Mutating a nanobody against ribosomal protein uS8

The target was small ribosomal subunit protein uS8 from Lawsonia intracellularis: MMTDPISDMLTRIRNAQLALHKDVAIPYSKIKYSIANILKEEGYINELTLNNGTITLYFKYYKGKAAIEGLRRISKSGRRVYVSTHDIPSVQNGLGICILSTSIGVIGCNKARCSKVGGELLCEVW

The starting nanobody, numbered sequentially rather than by an antibody scheme, was: DVQLQESGGGLVQAGGSLRLSCAASGSVSDMDVMGWWRQAPGKEREFVARILKSGTITLADSVKGRFTISIDSAENTLALQMNRLKPEDTAVYYCFARRFFKYWGQGTQVTVSS

Computed backbone of the complex, before any changes:
Amino acid sequence: MMTDPISDMLTRIRNAQLALHKDVAIPYSKIKYSIANILKEEGYINELTLNNGTITLYFKYYKGKAAIEGLRRISKSGRRVYVSTHDIPSVQNGLGICILSTSIGVIGCNKARCSKVGGELLCEVW
Amino acid sequence: DVQLQESGGGLVQAGGSLRLSCAASGSVSDMDVMGWWRQAPGKEREFVARILKSGTITLADSVKGRFTISIDSAENTLALQMNRLKPEDTAVYYCFARRFFKYWGQGTQVTVSS
């Protein structure tokens, strides 16, 4: 069901990594593309491409283990979660990240803290 | 497998400076993330600073303006320059790296006396 496109993206990533696929195709949206770019910048994926409305993420593996250890959807279409700058959670004591939709865009938690903005807490990655 | 070894800790008067160094057995340029965490007695390990492979730096609010994180490619080390130290900075400082796995150093003690 496509009532939560971000959940769909995270599920596709999780399933593809469990199957040890080299990549995964995800239907384009601006939010999903922004999330993908943050994953690349943080070193969770090797590369991403966008062709004909499809985002393709290329995974990192080493000795059979994916660089992404875990993914968690936080804010959902049926239950949105908003946080102020001060309430942005620390993921894995700072070893992971969270991603927010804010007034200045879809950004990682570290940038949100530096810019002193809060927003909708989309997901966590570690 | 990556091994990390911290150095440069010690006892310093409040207001003083220390420079921590972390030697890595693998190339520091291959790490996706390198950084520093610290743990005071009776407290959880807390984030201090990190640097991404891209060069993007993040500092904890409590150390902004006082601490600087850097990579020395020639020496293959991660450094933490700590200025204007406070007694609250007293902790064991741990070097951290992530490539595919997460690696921790053994820690170096920093003690700031009033």
């Amino acid at each position: 069901m496509m009532t939560d496109p971000i959940s769909d993206m995270l599920t596709r990533i999780r399933n593809a990594q469990l199957a040890l696929h080299k990549d995964v195709a995800i239907p384009y949206s601006k939010i999903k593309y922004s999330i993908a770019n943050i994953l690349k910048e943080e070193g969770y994926i090797n590369e991403l491409t966008l062709n004909n409305g499809t985002i393709t993420l290329y995974f990192k593996y080493y000795k059979g283990k994916a660089a992404i250890e875990g993914l968690r959807r936080i804010s959902k279409s049926g239950r949105r979660v908003y946080v102020s700058t001060h309430d942005i959670p620390s993921v894995q004591n700072g070893l992971g990240i969270c991603i927010l939709s804010t007034s200045i865009g879809v950004i990682g938690c570290n940038k949100a803290r530096c810019s002193k903005v809060g927003g909708e807490l989309l997901c966590e990655v570690w | 497998d990556v091994q990390l070894q911290e150095s440069g800790g010690g006892l310093v008067q409040a207001g003083g400076s220390l420079r921590l160094s972390c030697a890595a057995s693998g190339s520091v340029s291959d790490m996706d993330v390198m950084g520093w965490w610290r743990q005071a007695p009776g407290k959880e390990r807390e984030f201090v600073a990190r640097i991404l492979k891209s060069g993007t730096i993040t500092l904890a609010d409590s150390v902004k303006g006082r601490f600087t994180i850097s990579i020395d490619s020639a020496e293959n080390t991660l450094a933490l320059q700590m200025n204007r130290l406070k007694p609250e900075d007293t902790a064991v400082y741990y070097c951290f790296a992530r490539r595919f796995f997460k690696y921790w150093g053994q820690g170096t003690q920093v003690t700031v006396s009033s």

All structures and binding changes here were computed, not measured.

The first candidate, combining p.Phe100Tyr and p.Lys102Arg in CDR3, was predicted to improve binding. Tyr100 kept phenylalanine's packing against target Tyr61 and Tyr62 and also reached Lys60. Arg102, like lysine, formed a salt bridge with target Glu69 and lay against Leu95. The broader packing may have helped, and both mutations entered the parent sequence.

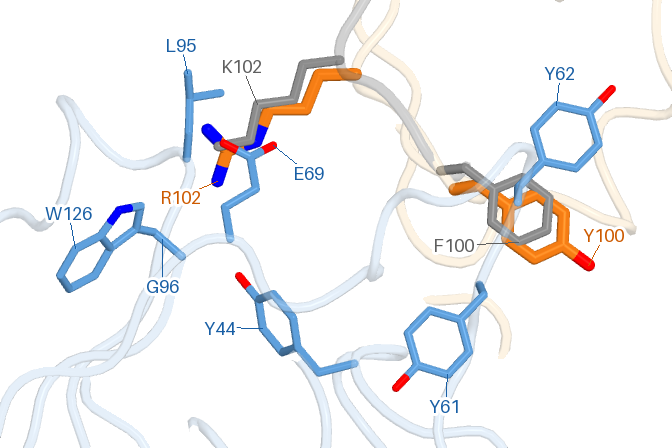
p.Phe100Tyr and p.Lys102Arg near target Tyr61, Tyr62, Glu69 and Leu95, with old side chains gray, new ones orange and target residues blue. Throughout, dashed lines are the polar contacts of just the one model drawn; only those that persist from model to model count as bonds in the text.

With p.Asp32Gln in CDR1 and p.Phe101His in CDR3, binding was expected to decrease sharply relative to the parent sequence. Neutral Gln32 still touched target Gly43 but lost aspartate's salt bridge to Lys60. His101 kept the packing against target Tyr62 and Lys65 and added a hydrogen bond to the Tyr62 backbone, so the missing charge pair was the likelier cause.

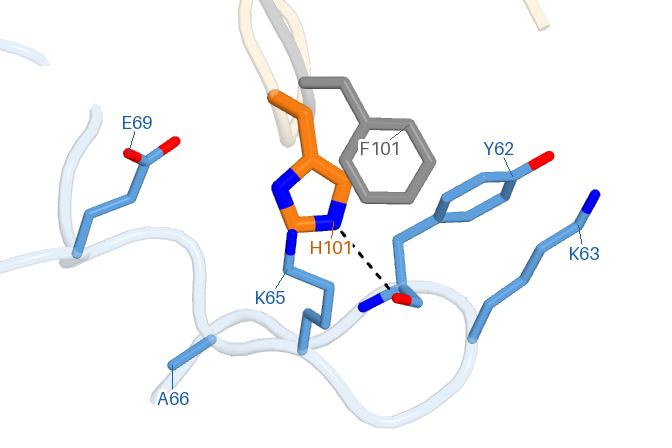
p.Phe101His beside target Tyr62 and Lys65.

With p.Thr56Arg in CDR2 and p.Phe101Ile, the predicted affinity rose. Threonine had hydrogen-bonded to target Glu41, whereas arginine packed against it and formed a salt bridge. Ile101 stayed on target Tyr62 but left Lys65. Positive charge beside the glutamate plausibly drove the gain, and both mutations were carried forward.

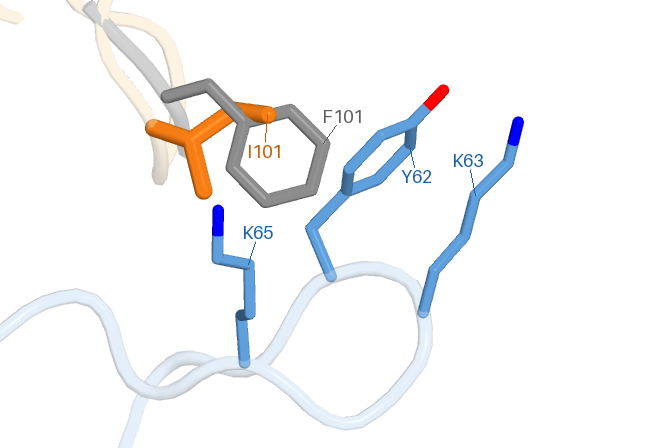
p.Phe101Ile beside target Tyr62, Lys63 and Lys65.

The modelled interaction suffered badly with p.Ser54Ala in CDR2 and p.Phe96Ile in CDR3. Ser54 had only grazed target Glu41, but Phe96 had packed against target Leu95, which isoleucine hardly reached. Binder Trp37 also lost its hydrogen bond to the target Asn93 backbone, suggesting that the smaller side chain loosened this hydrophobic patch.

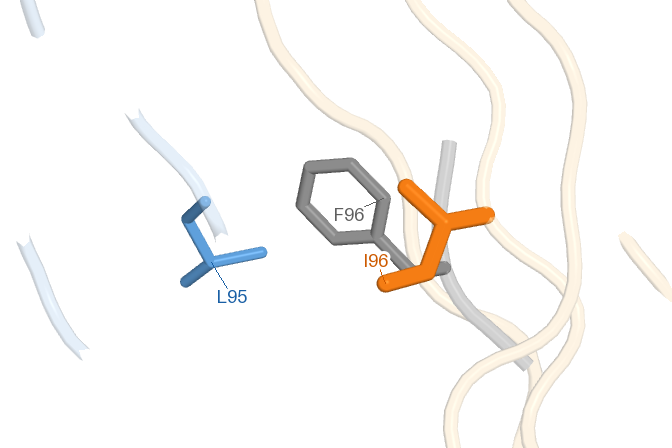
p.Phe96Ile beside target Leu95.

Under p.Asp32Glu and p.Arg102Leu, predicted binding was much worse. No reliable complex emerged, so the new contacts were unknown. Glutamate preserved the charge that had paired with target Lys60, though on a longer side chain, while leucine could not replace the salt bridge to target Glu69.

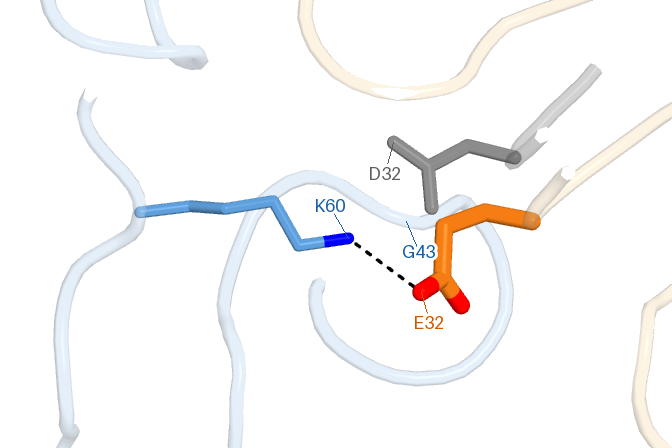
p.Asp32Glu near target Gly43 and Lys60.

After p.Val33Asn in CDR1, with p.Arg50Tyr and p.Arg56His in CDR2, the computed affinity was far lower. Residue 33 remained marginal, but the salt bridges from Arg50 to target Glu42 and from Arg56 to target Glu41 both disappeared. His56 shifted to target Asn110 and Cys114, apparently a poor exchange for pairing with the glutamates.

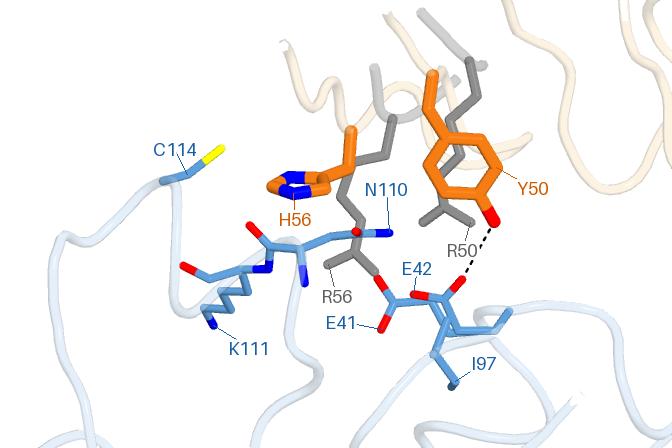
p.Arg56His and p.Arg50Tyr near target Glu41, Glu42, Asn110 and Cys114.

Together, p.Leu52Lys and p.Thr58Tyr in CDR2 and p.Ile101Trp were predicted to weaken binding greatly. Lys52 replaced packing with salt bridges to target Glu41 and Glu42, Tyr58 extended from target Asn110 to Lys111 and Cys114, and Trp101 spread from target Tyr62 across Lys65 to Glu69. However, binder Tyr100 left target Lys60 and Tyr61, and binder Arg102 left Leu95. The added bulk may have displaced useful neighbors.

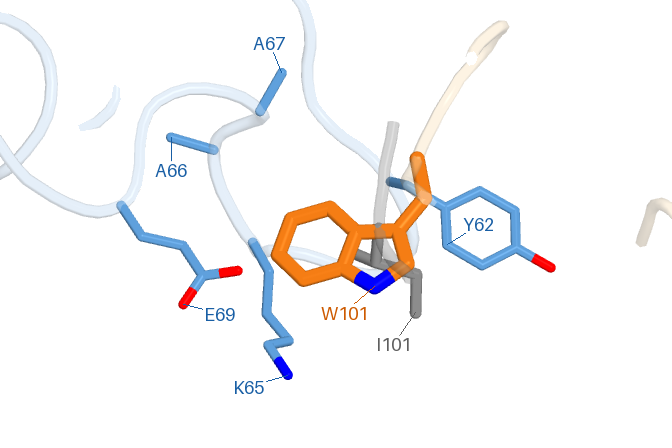
p.Ile101Trp beside target Tyr62, Lys65, Ala66, Ala67 and Glu69.

For the candidate with p.Asp32Leu, p.Val33Ile and p.Arg56Ser, binding was expected to drop well below that of the parent sequence. Leu32 still met target Gly43 but could not pair with Lys60, and neither Ile33 nor Ser56 held a lasting contact. Losing the salt bridges to target Lys60 and Glu41 together probably accounted for the decline.

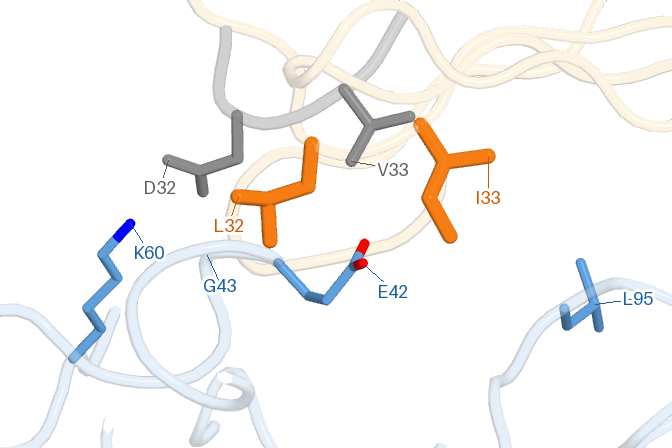
p.Asp32Leu and p.Val33Ile near target Glu42, Gly43 and Lys60.

With p.Thr58Ile and p.Tyr100Asn, the predicted affinity fell. Ile58 rested on target Asn110, as threonine had. Asn100 hydrogen-bonded to the backbone of target Lys60 and Lys65 and touched Ala66 and Ala67, but gave up packing against Lys60 and Tyr61, while binder Ile101 slipped off target Tyr62. A small polar group seemed a poor substitute for a larger packing surface.

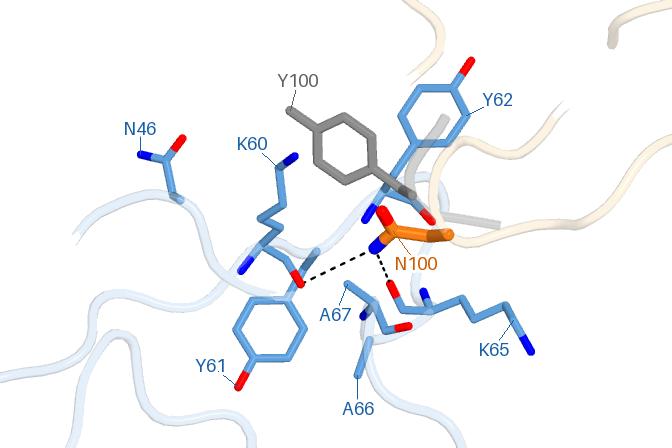
p.Tyr100Asn among target Lys60, Tyr61, Tyr62 and Lys65.

The modelled interaction deteriorated severely with p.Arg98Val, p.Arg102Ser and p.Tyr103Leu, all in CDR3, and the binder could not be placed with confidence. Arg98 had hydrogen-bonded to the backbone of target Glu42 and Gly43 and lain against Tyr44, and Arg102 had paired with target Glu69. Their short, uncharged replacements presumably could do neither job. Tyr103 had only brushed target Tyr62.

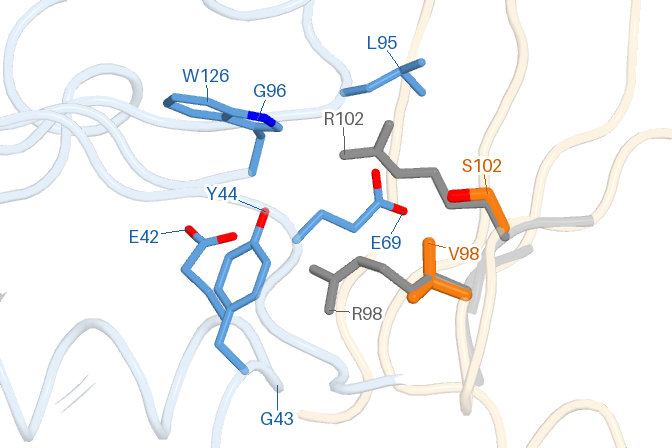
p.Arg102Ser and p.Arg98Val, overlaid on the parent sequence's pose, near target Glu42, Gly43, Tyr44 and Glu69.

Under p.Leu52Ile, p.Thr58Ser and p.Tyr100Phe, binding was predicted to be worse. Ile52 kept target Glu41 but lost Glu42, Ser58 stayed on target Asn110, and Phe100 kept target Lys60 and Tyr62 but lost Tyr61. Thinner packing may have been responsible, though no one mutation could be singled out.

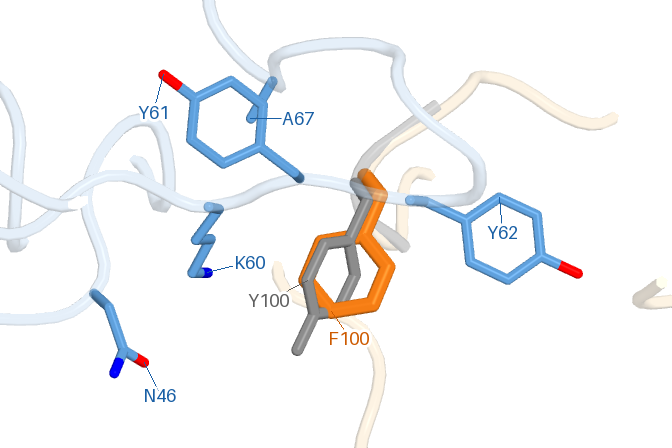
p.Tyr100Phe beside target Lys60, Tyr61 and Tyr62.

After p.Arg56Ser and p.Arg102Asn, the expected affinity was much lower. Neither new residue engaged the target consistently, so the salt bridges to target Glu41 and Glu69 vanished, along with Arg102's packing on Leu95. Binder Arg98 and Arg99 picked up hydrogen bonds elsewhere, which apparently could not make up for the charge pairs.

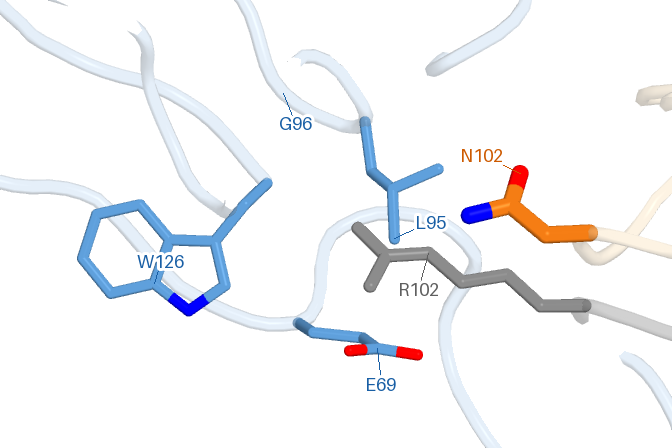
p.Arg102Asn near target Glu69 and Leu95.

Combining p.Asp32Gly, p.Arg102Glu and p.Tyr103Phe was predicted to weaken binding substantially. Glycine had no side chain to offer target Lys60, and Phe103 lost a faint contact with target Tyr62. Glu102 only skimmed target Tyr44 and Ala67, and its reversed charge was probably repelled by Glu69. A new salt bridge from binder Arg98 to target Glu42 did not rescue the candidate.

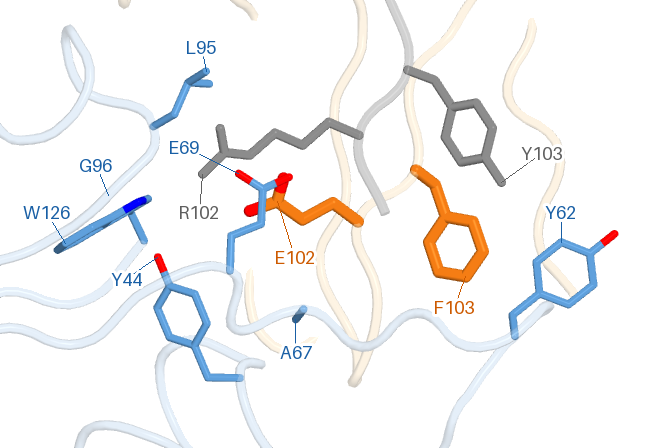
p.Arg102Glu and p.Tyr103Phe near target Tyr44, Tyr62, Ala67 and Glu69.

With p.Thr58Val and p.Tyr103Ser, binding was expected to decrease steeply from the parent sequence. Val58 still met target Asn110, and Ser103 lost only a glancing contact, so the direct changes explained little. Elsewhere, binder Asp1 lost its hydrogen bond to target Tyr62, and binder Tyr100 left target Lys60 and Tyr61. An aromatic ring at 103 may have helped position the loop.

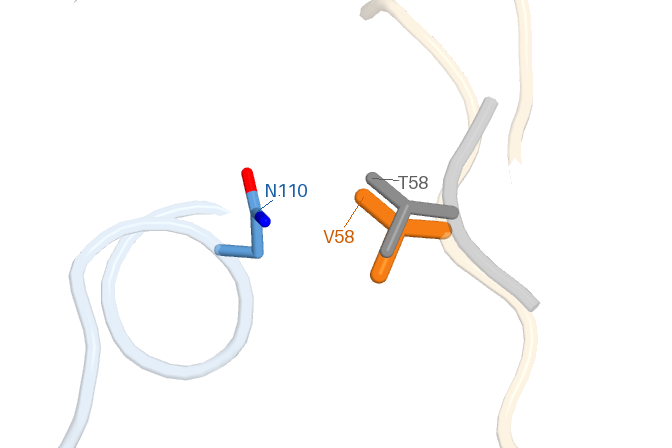
p.Thr58Val beside target Asn110.

With p.Val33Leu and p.Arg98Ser, the computed affinity fell a long way, and no dependable binding arrangement was found. Val33 had scarcely touched target Glu42, so the likelier cause was losing Arg98's backbone hydrogen bonds to target Glu42 and Gly43 and its packing on Tyr44.

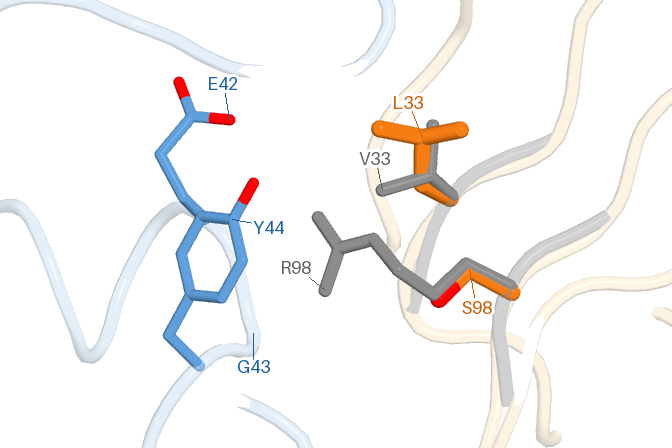
p.Arg98Ser and p.Val33Leu, overlaid on the parent sequence's pose, near target Glu42, Gly43 and Tyr44.

The predicted interaction benefited from p.Ile57Thr and p.Thr58Asp in CDR2 together with p.Tyr100Ile. Residue 57 made no lasting contact before or after, and Asp58 remained against target Asn110. Ile100 kept target Lys60, Tyr61 and Tyr62 and added Ala67, suggesting that fit mattered more than an aromatic ring. Binder Arg102 also gained a hydrogen bond to target Gln92, although binder Leu52 left target Glu42. All three mutations were kept, with their separate shares unknown.

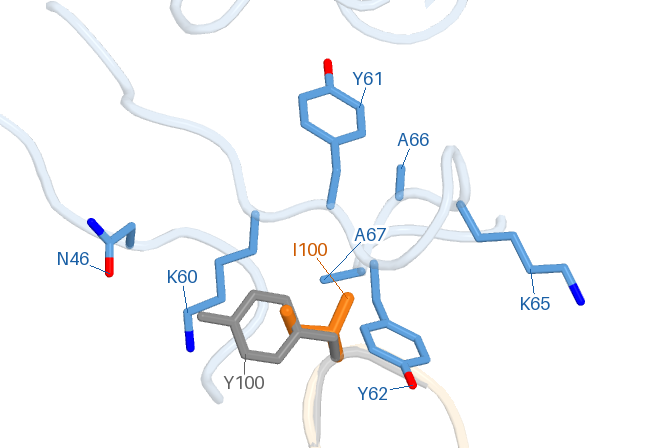
p.Tyr100Ile among target Lys60, Tyr61, Tyr62 and Ala67.

That candidate was the best overall, predicted to bind far better than the start through a confidently modelled interface. It carried p.Thr56Arg, p.Ile57Thr, p.Thr58Asp, p.Phe100Ile, p.Phe101Ile and p.Lys102Arg: DVQLQESGGGLVQAGGSLRLSCAASGSVSDMDVMGWWRQAPGKEREFVARILKSGRTDLADSVKGRFTISIDSAENTLALQMNRLKPEDTAVYYCFARRIIRYWGQGTQVTVSS

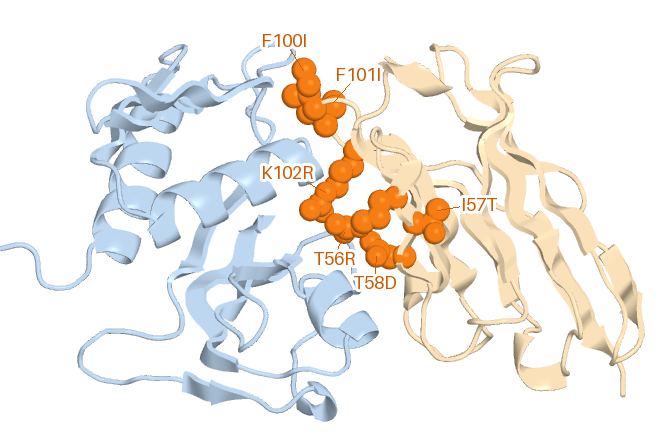
The whole final complex, with the target pale blue, the binder pale orange and side chains that differ from the start as orange spheres.

Although every candidate mixed several mutations, the predictions consistently favored a set of charge pairs: binder Arg50 and Arg56 against target Glu41 and Glu42, binder Arg102 against target Glu69, and binder Asp32 against target Lys60. They also favored Arg98, whose long side chain could hydrogen-bond to the target Glu42 backbone while lying on Tyr44.

For packing, the predictions favored keeping binder Trp37, Phe96 and Trp104 around target Leu95. They preferred isoleucine or tyrosine at binder position 100, covering target Lys60 to Tyr62, with isoleucine at 101 against Tyr62. Aspartate at binder position 58 was accommodated beside target Asn110. They disfavored removing or reversing the paired charges, shrinking Phe96 or Arg98, replacing Tyr103, and adding bulk that gained new contacts at the expense of established ones.